# Substitutions in a nanobody against P-II glnB-like protein 1

The surface covered by this nanobody (VHH) was a mostly helical face of a bacterial target, the putative nitrogen regulatory protein P-II glnB-like protein 1. Every structure and every change in binding described here was computed, not measured.

Target sequence: MKMIQAIVRPEKANDVVLSLEKTGILALTRMDVMGHGRQRGIHVGTIHYAEIAKVFFMIVVENHDMDRAVNAIRIAACTGNPGDGKIFVSSLLESRTIRESGKSVASQKITDHESTPLSGKGV

Starting nanobody: QVQLQESGGGLVQPGGSLRLSCAASGRTISTDDGSWFRQAPGKEREFVAVAFAPGGATFYADSVQGRFTVSRDDAKNTVYLQMNSLKPEDTAVYYCAIFPSGSGGRFIEYWGQGTQVTVSS

Predicted starting complex, target first:
């Protein structure tokens, strides 16, 4: 499995979600973040704080879906200019679904929705 | 060596139509994502449309949805952009871009040289 972490321009974030959906990648987590990596005038001493708002995506896919997911993000997010963001891809050693264990269940079992590698339960 | 050749650009009046072609050589693109971007003077390059492969799903920027159609002819190793109901705001250099699958994690992409589209009354 692969972990994909993408930092994109806020104005591109919705297009990234839609692009991924079109490729069949539905499970993702996104969050609004503030970045400090832009040079120019905003570094050193925090003289005046540039608002470097970004959107962070976390996506887990099977190895065979890695290129599809990465390309869907790149296509939707790219302007060709500095500040387009970055994609990090890492190998994922292990993923576990959080659930109660040891419950004696007469009628309910939680394991029937075990996440597939490309479509986790992460909404 | 992979090369992308765009054609079909030109001058057109508002409401007119153009069809752009992107012929690829040096690589079979049938399993690659075929896309179009554009750049107007003084603006950043922006996404226009993509034909994903495999599966044939398409995706469009909001600004062109319903007016533009991306397609591919894998036998001709070519990606197309049909542009209808053209507006002055569509004036830009249009670039074909190919995003290959199975790049071994190098995130390779191929770009054409661009073709000018001018929509002027």
């Amino acid at each position: 499995m692969k972990m994909i972490q993408a930092i994109v321009r806020p104005e591109k974030a919705n297009d990234v979600v839609l692009s991924l959906e079109k490729t069949g990648i539905l499970a993702l987590t996104r969050m609004d973040v503030m970045g400090h990596g832009r040079q120019r005038g905003i570094h050193v001493g925090t003289i005046h704080y540039a608002e470097i708002a970004k959107v962070f995506f976390m996506i887990v896919v099977e190895n065979h879906d890695m290129d599809r997911a990465v390309n869907a993000i790149r296509i939707a997010a790219c302007t060709g200019n500095p500040g387009d963001g970055k994609i990090f891809v890492s190998s994922l050693l292990e993923s576990r679904t959080i659930r109660e264990s040891g419950k004696s269940v007469a009628s309910q079992k939680i394991t029937d929705h075990e996440s597939t590698p490309l479509s986790g339960k992460g909404v | 060596q992979v090369q992308l050749q765009e054609s079909g650009g030109g001058l057109v009046q508002p409401g007119g139509s153009l069809r752009l072609s992107c012929a690829a050589s040096g690589r079979t693109i049938s399993t690659d994502d075929g896309s179009w971007f554009r750049q107007a003077p003084g603006k950043e390059r922006e996404f226009v449309a993509v034909a994903f492969a495999p599966g044939g799903a398409t995706f469009y920027a909001d600004s062109v949805q319903g007016r533009f159609t991306v397609s591919r002819d894998d036998a001709k190793n070519t990606v197309y952009l049909q542009m209808n109901s053209l507006k002055p705001e569509d004036t830009a250099v249009y670039y074909c871009a190919i995003f290959p699958s199975g790049s071994g994690g190098r995130f390779i992409e191929y770009w054409g040289q661009g073709t000018q589209v001018t929509v002027s009354s």

Residues are numbered sequentially along each chain, not by an antibody scheme. The site comprised two helical stretches of the target, roughly D15 to T23 and M66 to A76, and neighbouring residues. In the starting model, the binder's D33, F37, F47, V50 and F99 surrounded target I75. CDR2 laid F52 and F59 against the first helix, while CDR3 ran along the second, hydrogen-bonding to target D67 and N71 and forming a salt bridge with R74.

A script chose the substitutions. Each trial modified the best design so far, the incumbent, and was compared with it.

## Trial 1: T58E/F99Q

T58E/F99Q greatly weakened predicted affinity for the target. In CDR3, F99 had rested against target N71, R74 and I75, with a backbone hydrogen bond to N71, whereas T58 in CDR2 had only grazed target K22. The variant could not be placed reliably, so its contacts were unknown. Glutamine probably made a poor replacement for a ring covering the nonpolar I75, though T58E may have contributed. The starting design remained the incumbent.

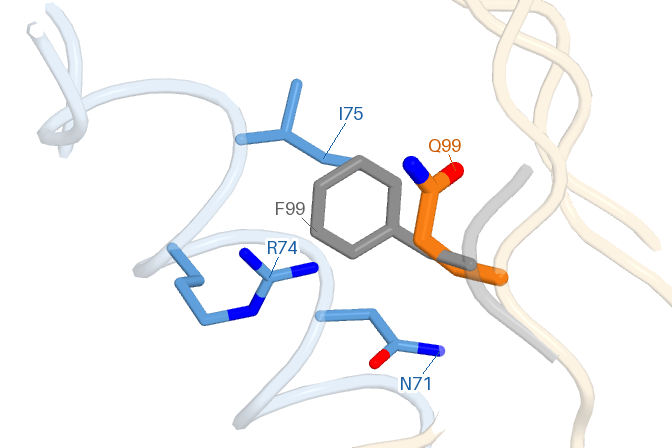
F99Q beside target N71, R74 and I75, with the old side chain in gray, the new one in orange and target residues in blue. Only one of the repeated predictions is pictured each time, with dashes for its possible hydrogen bonds; only those that persist from model to model count as bonds in the text.

## Trial 2: P100Y/G105D

With P100Y/G105D, the modelled hold on the target was looser. Both positions lay in CDR3, where P100 had made a backbone hydrogen bond to target N71 and G105 had brushed target M66 and D67. No dependable bound structure emerged. Losing proline's rigidity could have altered the loop, and the new aspartate could have been repelled by D67, but the trial did not separate these possibilities. Neither substitution was kept.

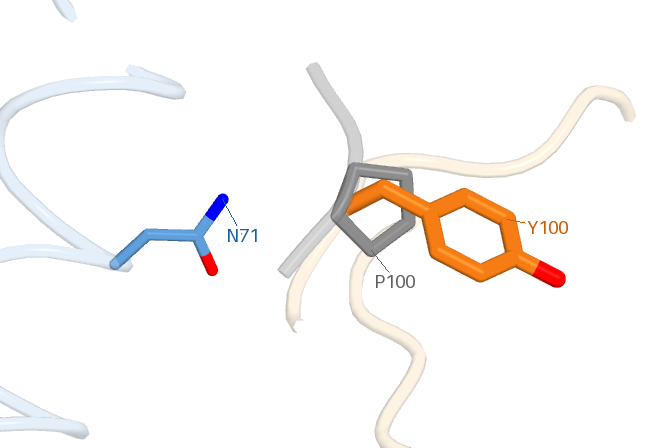
P100Y near target N71.

## Trial 3: F52V/I108D

F52V/I108D seemed to diminish predicted affinity sharply. F52 in CDR2 had lain across target K22, T23 and A72, spanning the two helices, while I108 in CDR3 had been at the fringe of target R74. The variant's placement was uncertain. Valine was presumably too short to fill the ring's space, although the added negative charge at 108 was not tested alone. The incumbent stood.

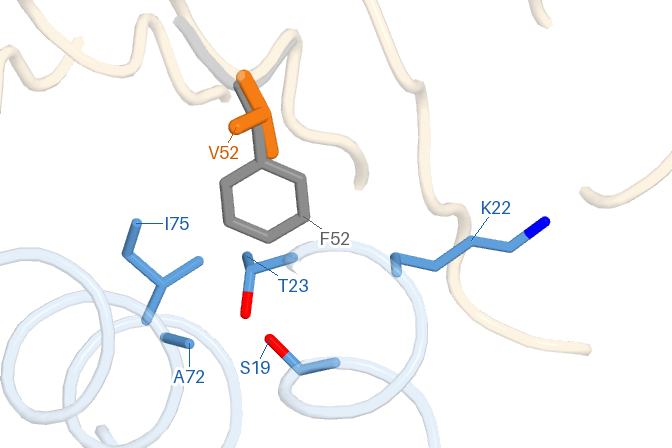
F52V laid onto the earlier design's pose, with target S19, K22, T23, A72 and I75.

## Trial 4: S101D/G102T

The verdict on S101D/G102T was a large loss in computed binding. In CDR3, S101 had made slight contact with target D67 and N71, and the backbone of G102 had hydrogen-bonded to D67. The model settled on no trustworthy arrangement. An aspartate beside D67 would bring like charges together, and a branched threonine might not adopt the backbone shape that glycine allowed. Either could have disturbed the loop, and the pair was dropped.

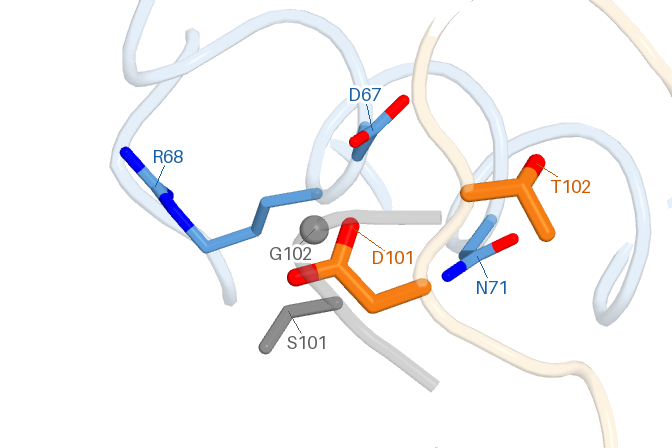
S101D and G102T with target D67, R68 and N71.

## Trial 5: V50L/S103L

After V50L/S103L, predicted affinity was much lower. V50 in CDR2 had been part of the cluster around target I75, and S103 in CDR3 had made a backbone hydrogen bond to target D67. The variant lacked a reliable bound model. A longer side chain at 50 may have crowded I75, or leucine at 103 may have suited the polar surroundings of D67 poorly. Neither was carried forward.

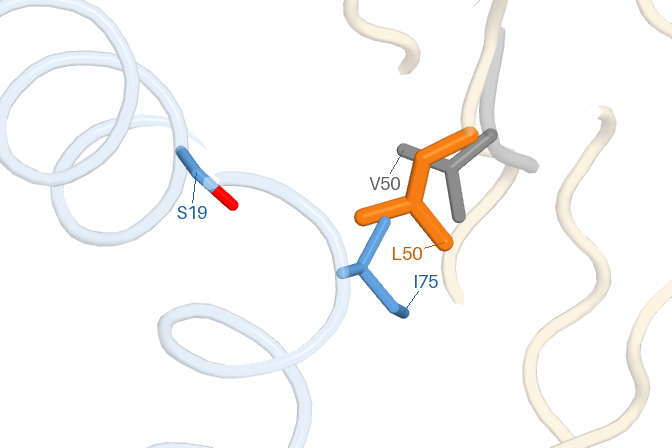
V50L laid onto the earlier design's pose, with target S19 and I75.

## Trial 6: F52L

For this binder, F52L was predicted to hinder binding severely. With the ring that had met target K22, T23 and A72 replaced, the nanobody could no longer be positioned with confidence. As a lone substitution, this tied the loss to position 52. Leucine preserved hydrophobicity, which suggested that the site needed the size or flat shape of an aromatic ring. F52 stayed.

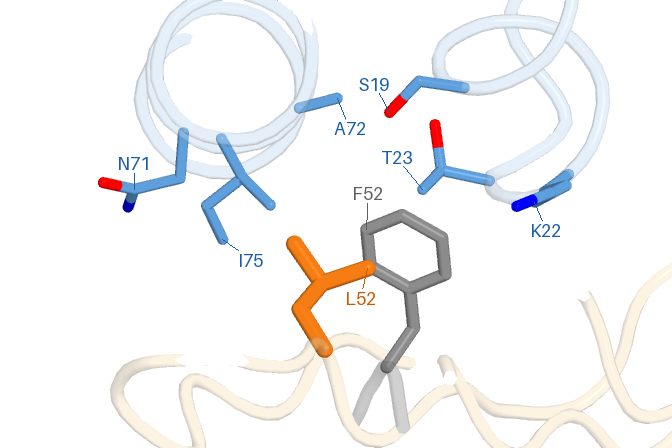
F52L among target S19, K22, T23, N71, A72 and I75.

## Trial 7: P54Y/R106K

P54Y/R106K improved predicted affinity for the target. P54 in CDR2 had only skimmed target R68, whereas Y54 lay against both R68 and T23. A tyrosine ring can cover a threonine methyl group and the long stem of an arginine while leaving its hydroxyl in water. Position 106 in CDR3 had no persistent target contact as either arginine or lysine. The contacts thus pointed to Y54, without isolating it, and the double variant became the incumbent.

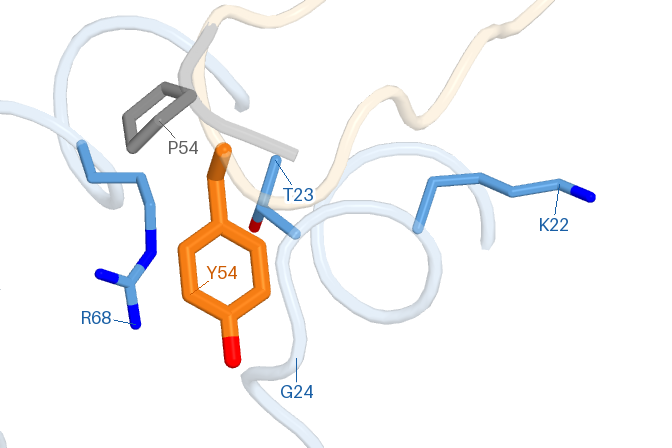
P54Y with target K22, T23, G24 and R68.

## Trial 8: I108K

With I108K, the modelled hold on the target was tighter. Lysine, like isoleucine before it, made only marginal contact with target R74. Elsewhere, D33 in CDR1 regained the contact with target I75 seen in the starting model. The contacts at 108 did not explain the gain, which may have been an indirect effect on how the loops sat. K108 joined the incumbent.

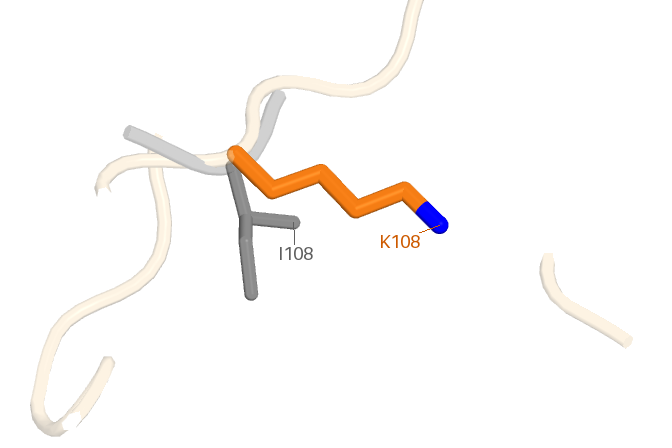
I108K, with no target residue close enough to be drawn.

## Trial 9: F52M/F59N

F52M/F59N seemed to cut predicted affinity drastically. It removed two CDR2 rings: F52, beside target K22, T23 and A72, and F59, which had stretched along target D15, L18, S19 and K22. No credible complex was obtained. Flexible methionine and small, polar asparagine probably could not reproduce that broad coverage of the first helix, though their shares in the loss were unknown. The incumbent was unchanged.

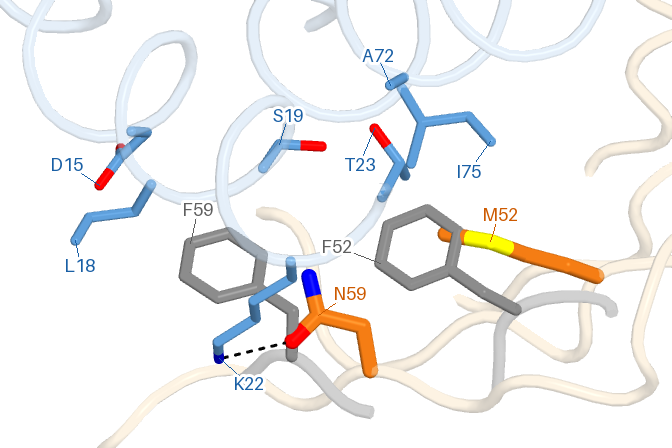
F59N and F52M with target D15, L18, S19, K22, T23, A72 and I75.

## Trial 10: Y54S/K108P

The verdict on Y54S/K108P was a loss in computed binding. Where Y54 had leaned on target T23 and R68, serine kept only a glancing contact with R68, and the binder's A57 lost contact with target K22. P108 stayed as peripheral to target R74 as lysine had been. The result fitted a need for a ring at 54, but proline could also have strained CDR3. Both were discarded.

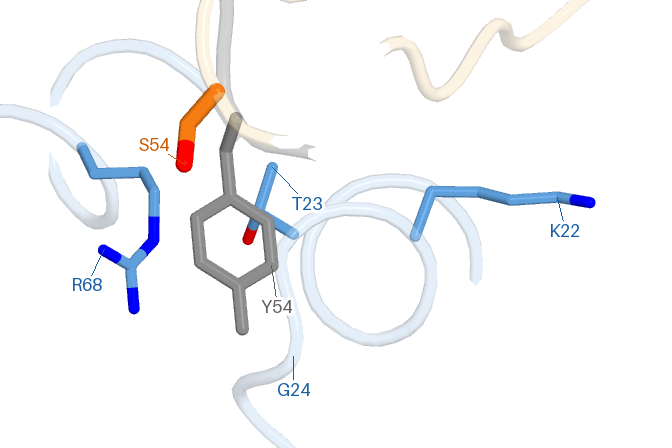
Y54S with target K22, T23, G24 and R68.

## Trial 11: F52L/Y54A

After F52L/Y54A, predicted affinity was far lower. The incumbent's F52 had met target K22, T23 and A72, and its Y54 had met T23 and R68; the variant had no well-defined placement. F52L alone had already caused a large loss in an earlier background, so this trial revealed little about alanine at 54. Both rings were retained.

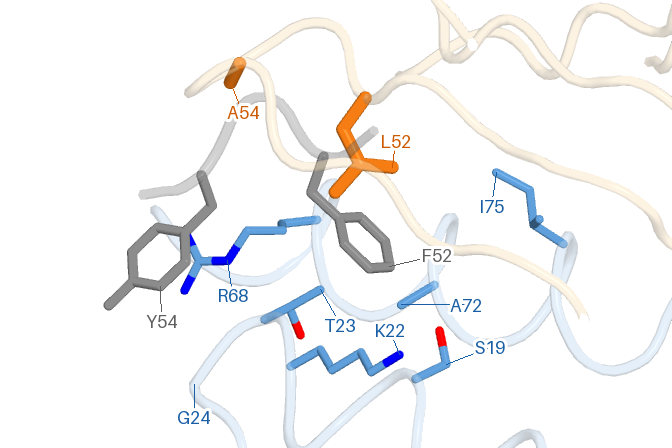
F52L and Y54A with target S19, K22, T23, G24, R68, A72 and I75.

## Trial 12: F59T/K108S

For this binder, F59T/K108S was predicted to hinder binding. Threonine reached only target K22, giving up the contacts F59 had made with D15, L18 and S19, and the binder's F52 also lost touch with K22. S108 gained a backbone hydrogen bond to target R74. That bond apparently did not offset the reduced coverage of the helix, the removal of lysine, or both. The variant was set aside.

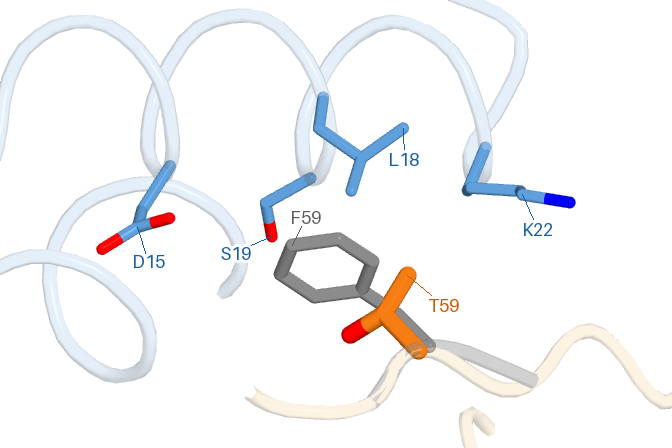
F59T with target D15, L18, S19 and K22.

## Trial 13: Y54R/G105S

Y54R/G105S greatly weakened predicted affinity for the target. Arginine made no lasting contact where tyrosine had met target T23 and R68, and S105 lost glycine's light touch on target M66. The binder's A57 left target K22, while framework F37 picked up target C78. Repulsion between R54 and target R68 was a plausible cause, so bulk alone seemed insufficient at 54, although G105S may also have reshaped CDR3. The incumbent stood.

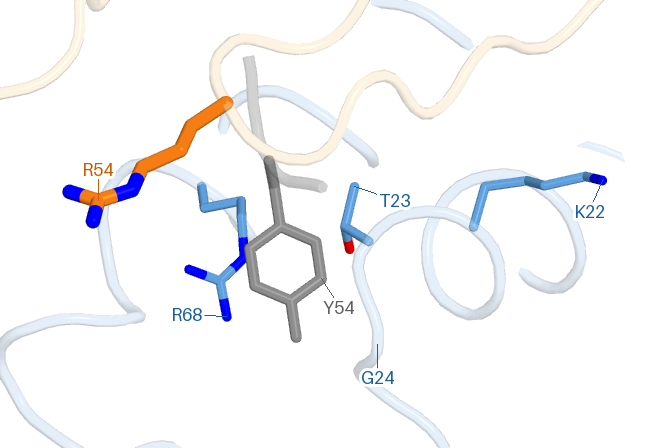
Y54R with target K22, T23, G24 and R68.

## Trial 14: G55K/F59W

With G55K/F59W, the modelled hold on the target was tighter. W59 preserved the contacts with target D15, L18, S19 and K22 and extended to A76 on the second helix. Position 55 in CDR2 had no consistent target contact before or after. The binder's Y54 additionally reached target G24, while A57 lost K22, so that contact was evidently dispensable. The larger indole ring was the likelier source of the gain, though it was not tested alone. Both substitutions entered the incumbent.

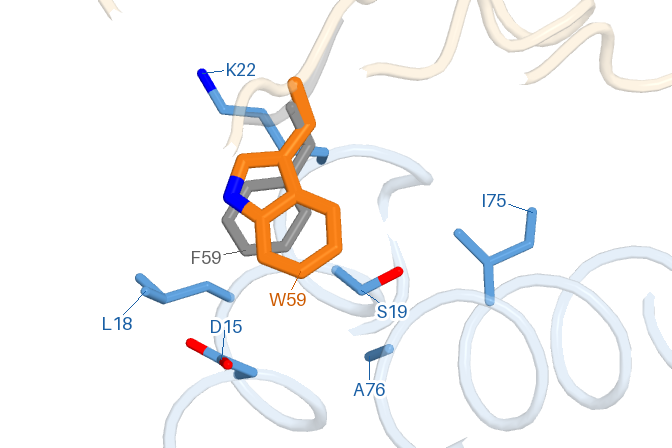
F59W with target D15, L18, S19, K22, I75 and A76.

## Trial 15: F52Q/S103R

F52Q/S103R seemed to diminish predicted affinity steeply. In the incumbent, F52 had rested on target K22 and T23, and the backbone of S103 had bonded to target D67. The variant's position on the target was unresolved. Arginine might in principle have paired with D67, but any such benefit was hidden in a variant that also lacked the ring at 52. Neither substitution was adopted.

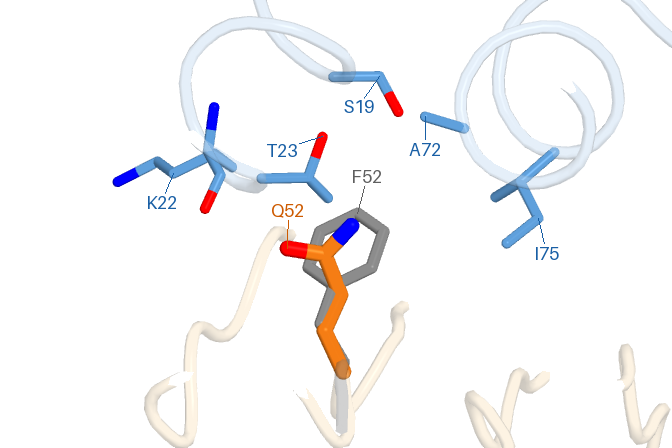
F52Q laid onto the earlier design's pose, with target S19, K22, T23, A72 and I75.

## Trial 16: F52Y/F99Y

The verdict on F52Y/F99Y was roughly neutral for computed binding. Y52 maintained the contacts with target K22 and T23 and added a hydrogen bond to S19. Y99 still lay against target N71, R74 and I75, but the backbone hydrogen bond to N71 disappeared. Keeping both rings appeared to preserve the fit, although opposing effects could have cancelled. The incumbent was retained.

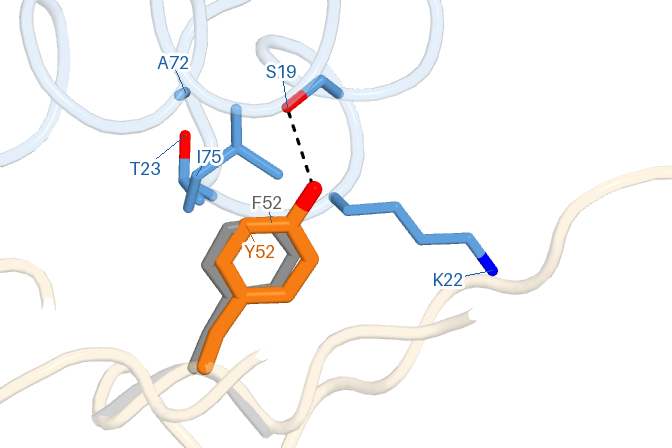
F52Y with target S19, K22, T23, A72 and I75.

## The resulting design

The best design was the one from trial 14, carrying P54Y/G55K/F59W/R106K/I108K. It was predicted to bind far better than the starting nanobody, and its interface was modelled with confidence.

Final nanobody: QVQLQESGGGLVQPGGSLRLSCAASGRTISTDDGSWFRQAPGKEREFVAVAFAYKGATWYADSVQGRFTVSRDDAKNTVYLQMNSLKPEDTAVYYCAIFPSGSGGKFKEYWGQGTQVTVSS

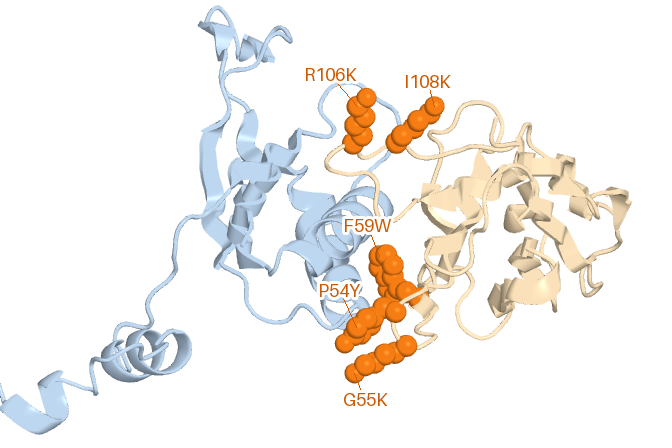
The whole final complex, with the target in pale blue, the binder in pale orange and side chains that differ from the start as orange spheres.

## What the target wanted from a binder

The predictions favored aromatic side chains in CDR2: phenylalanine or tyrosine at 52 against target K22 and T23, tyrosine at 54 against T23, G24 and R68, and tryptophan at 59 reaching from the first helix to A76. The evidence was firmest at 52, where leucine was tested alone.

Along the second helix, they favored keeping a ring at binder position 99 and the cluster of D33, F37, F47 and V50 around target I75. The best model also retained the compact P100 to S103 segment, with backbone hydrogen bonds to target N71 and D67. Binder F107 against target M66, V70 and V89, the salt bridge from E109 to target R74, and the hydrogen bond from E44 to target N81 completed the interface, though these binder positions were never varied. Lysine at 108 was preferred to isoleucine for reasons the contacts left unclear.

The predictions argued against nonaromatic residues at 52 and 99, small side chains at 54 and 59, a positive charge at 54 facing target R68, and added bulk or negative charge in CDR3 near target D67. Most of these cautions came from paired substitutions and remained inferences.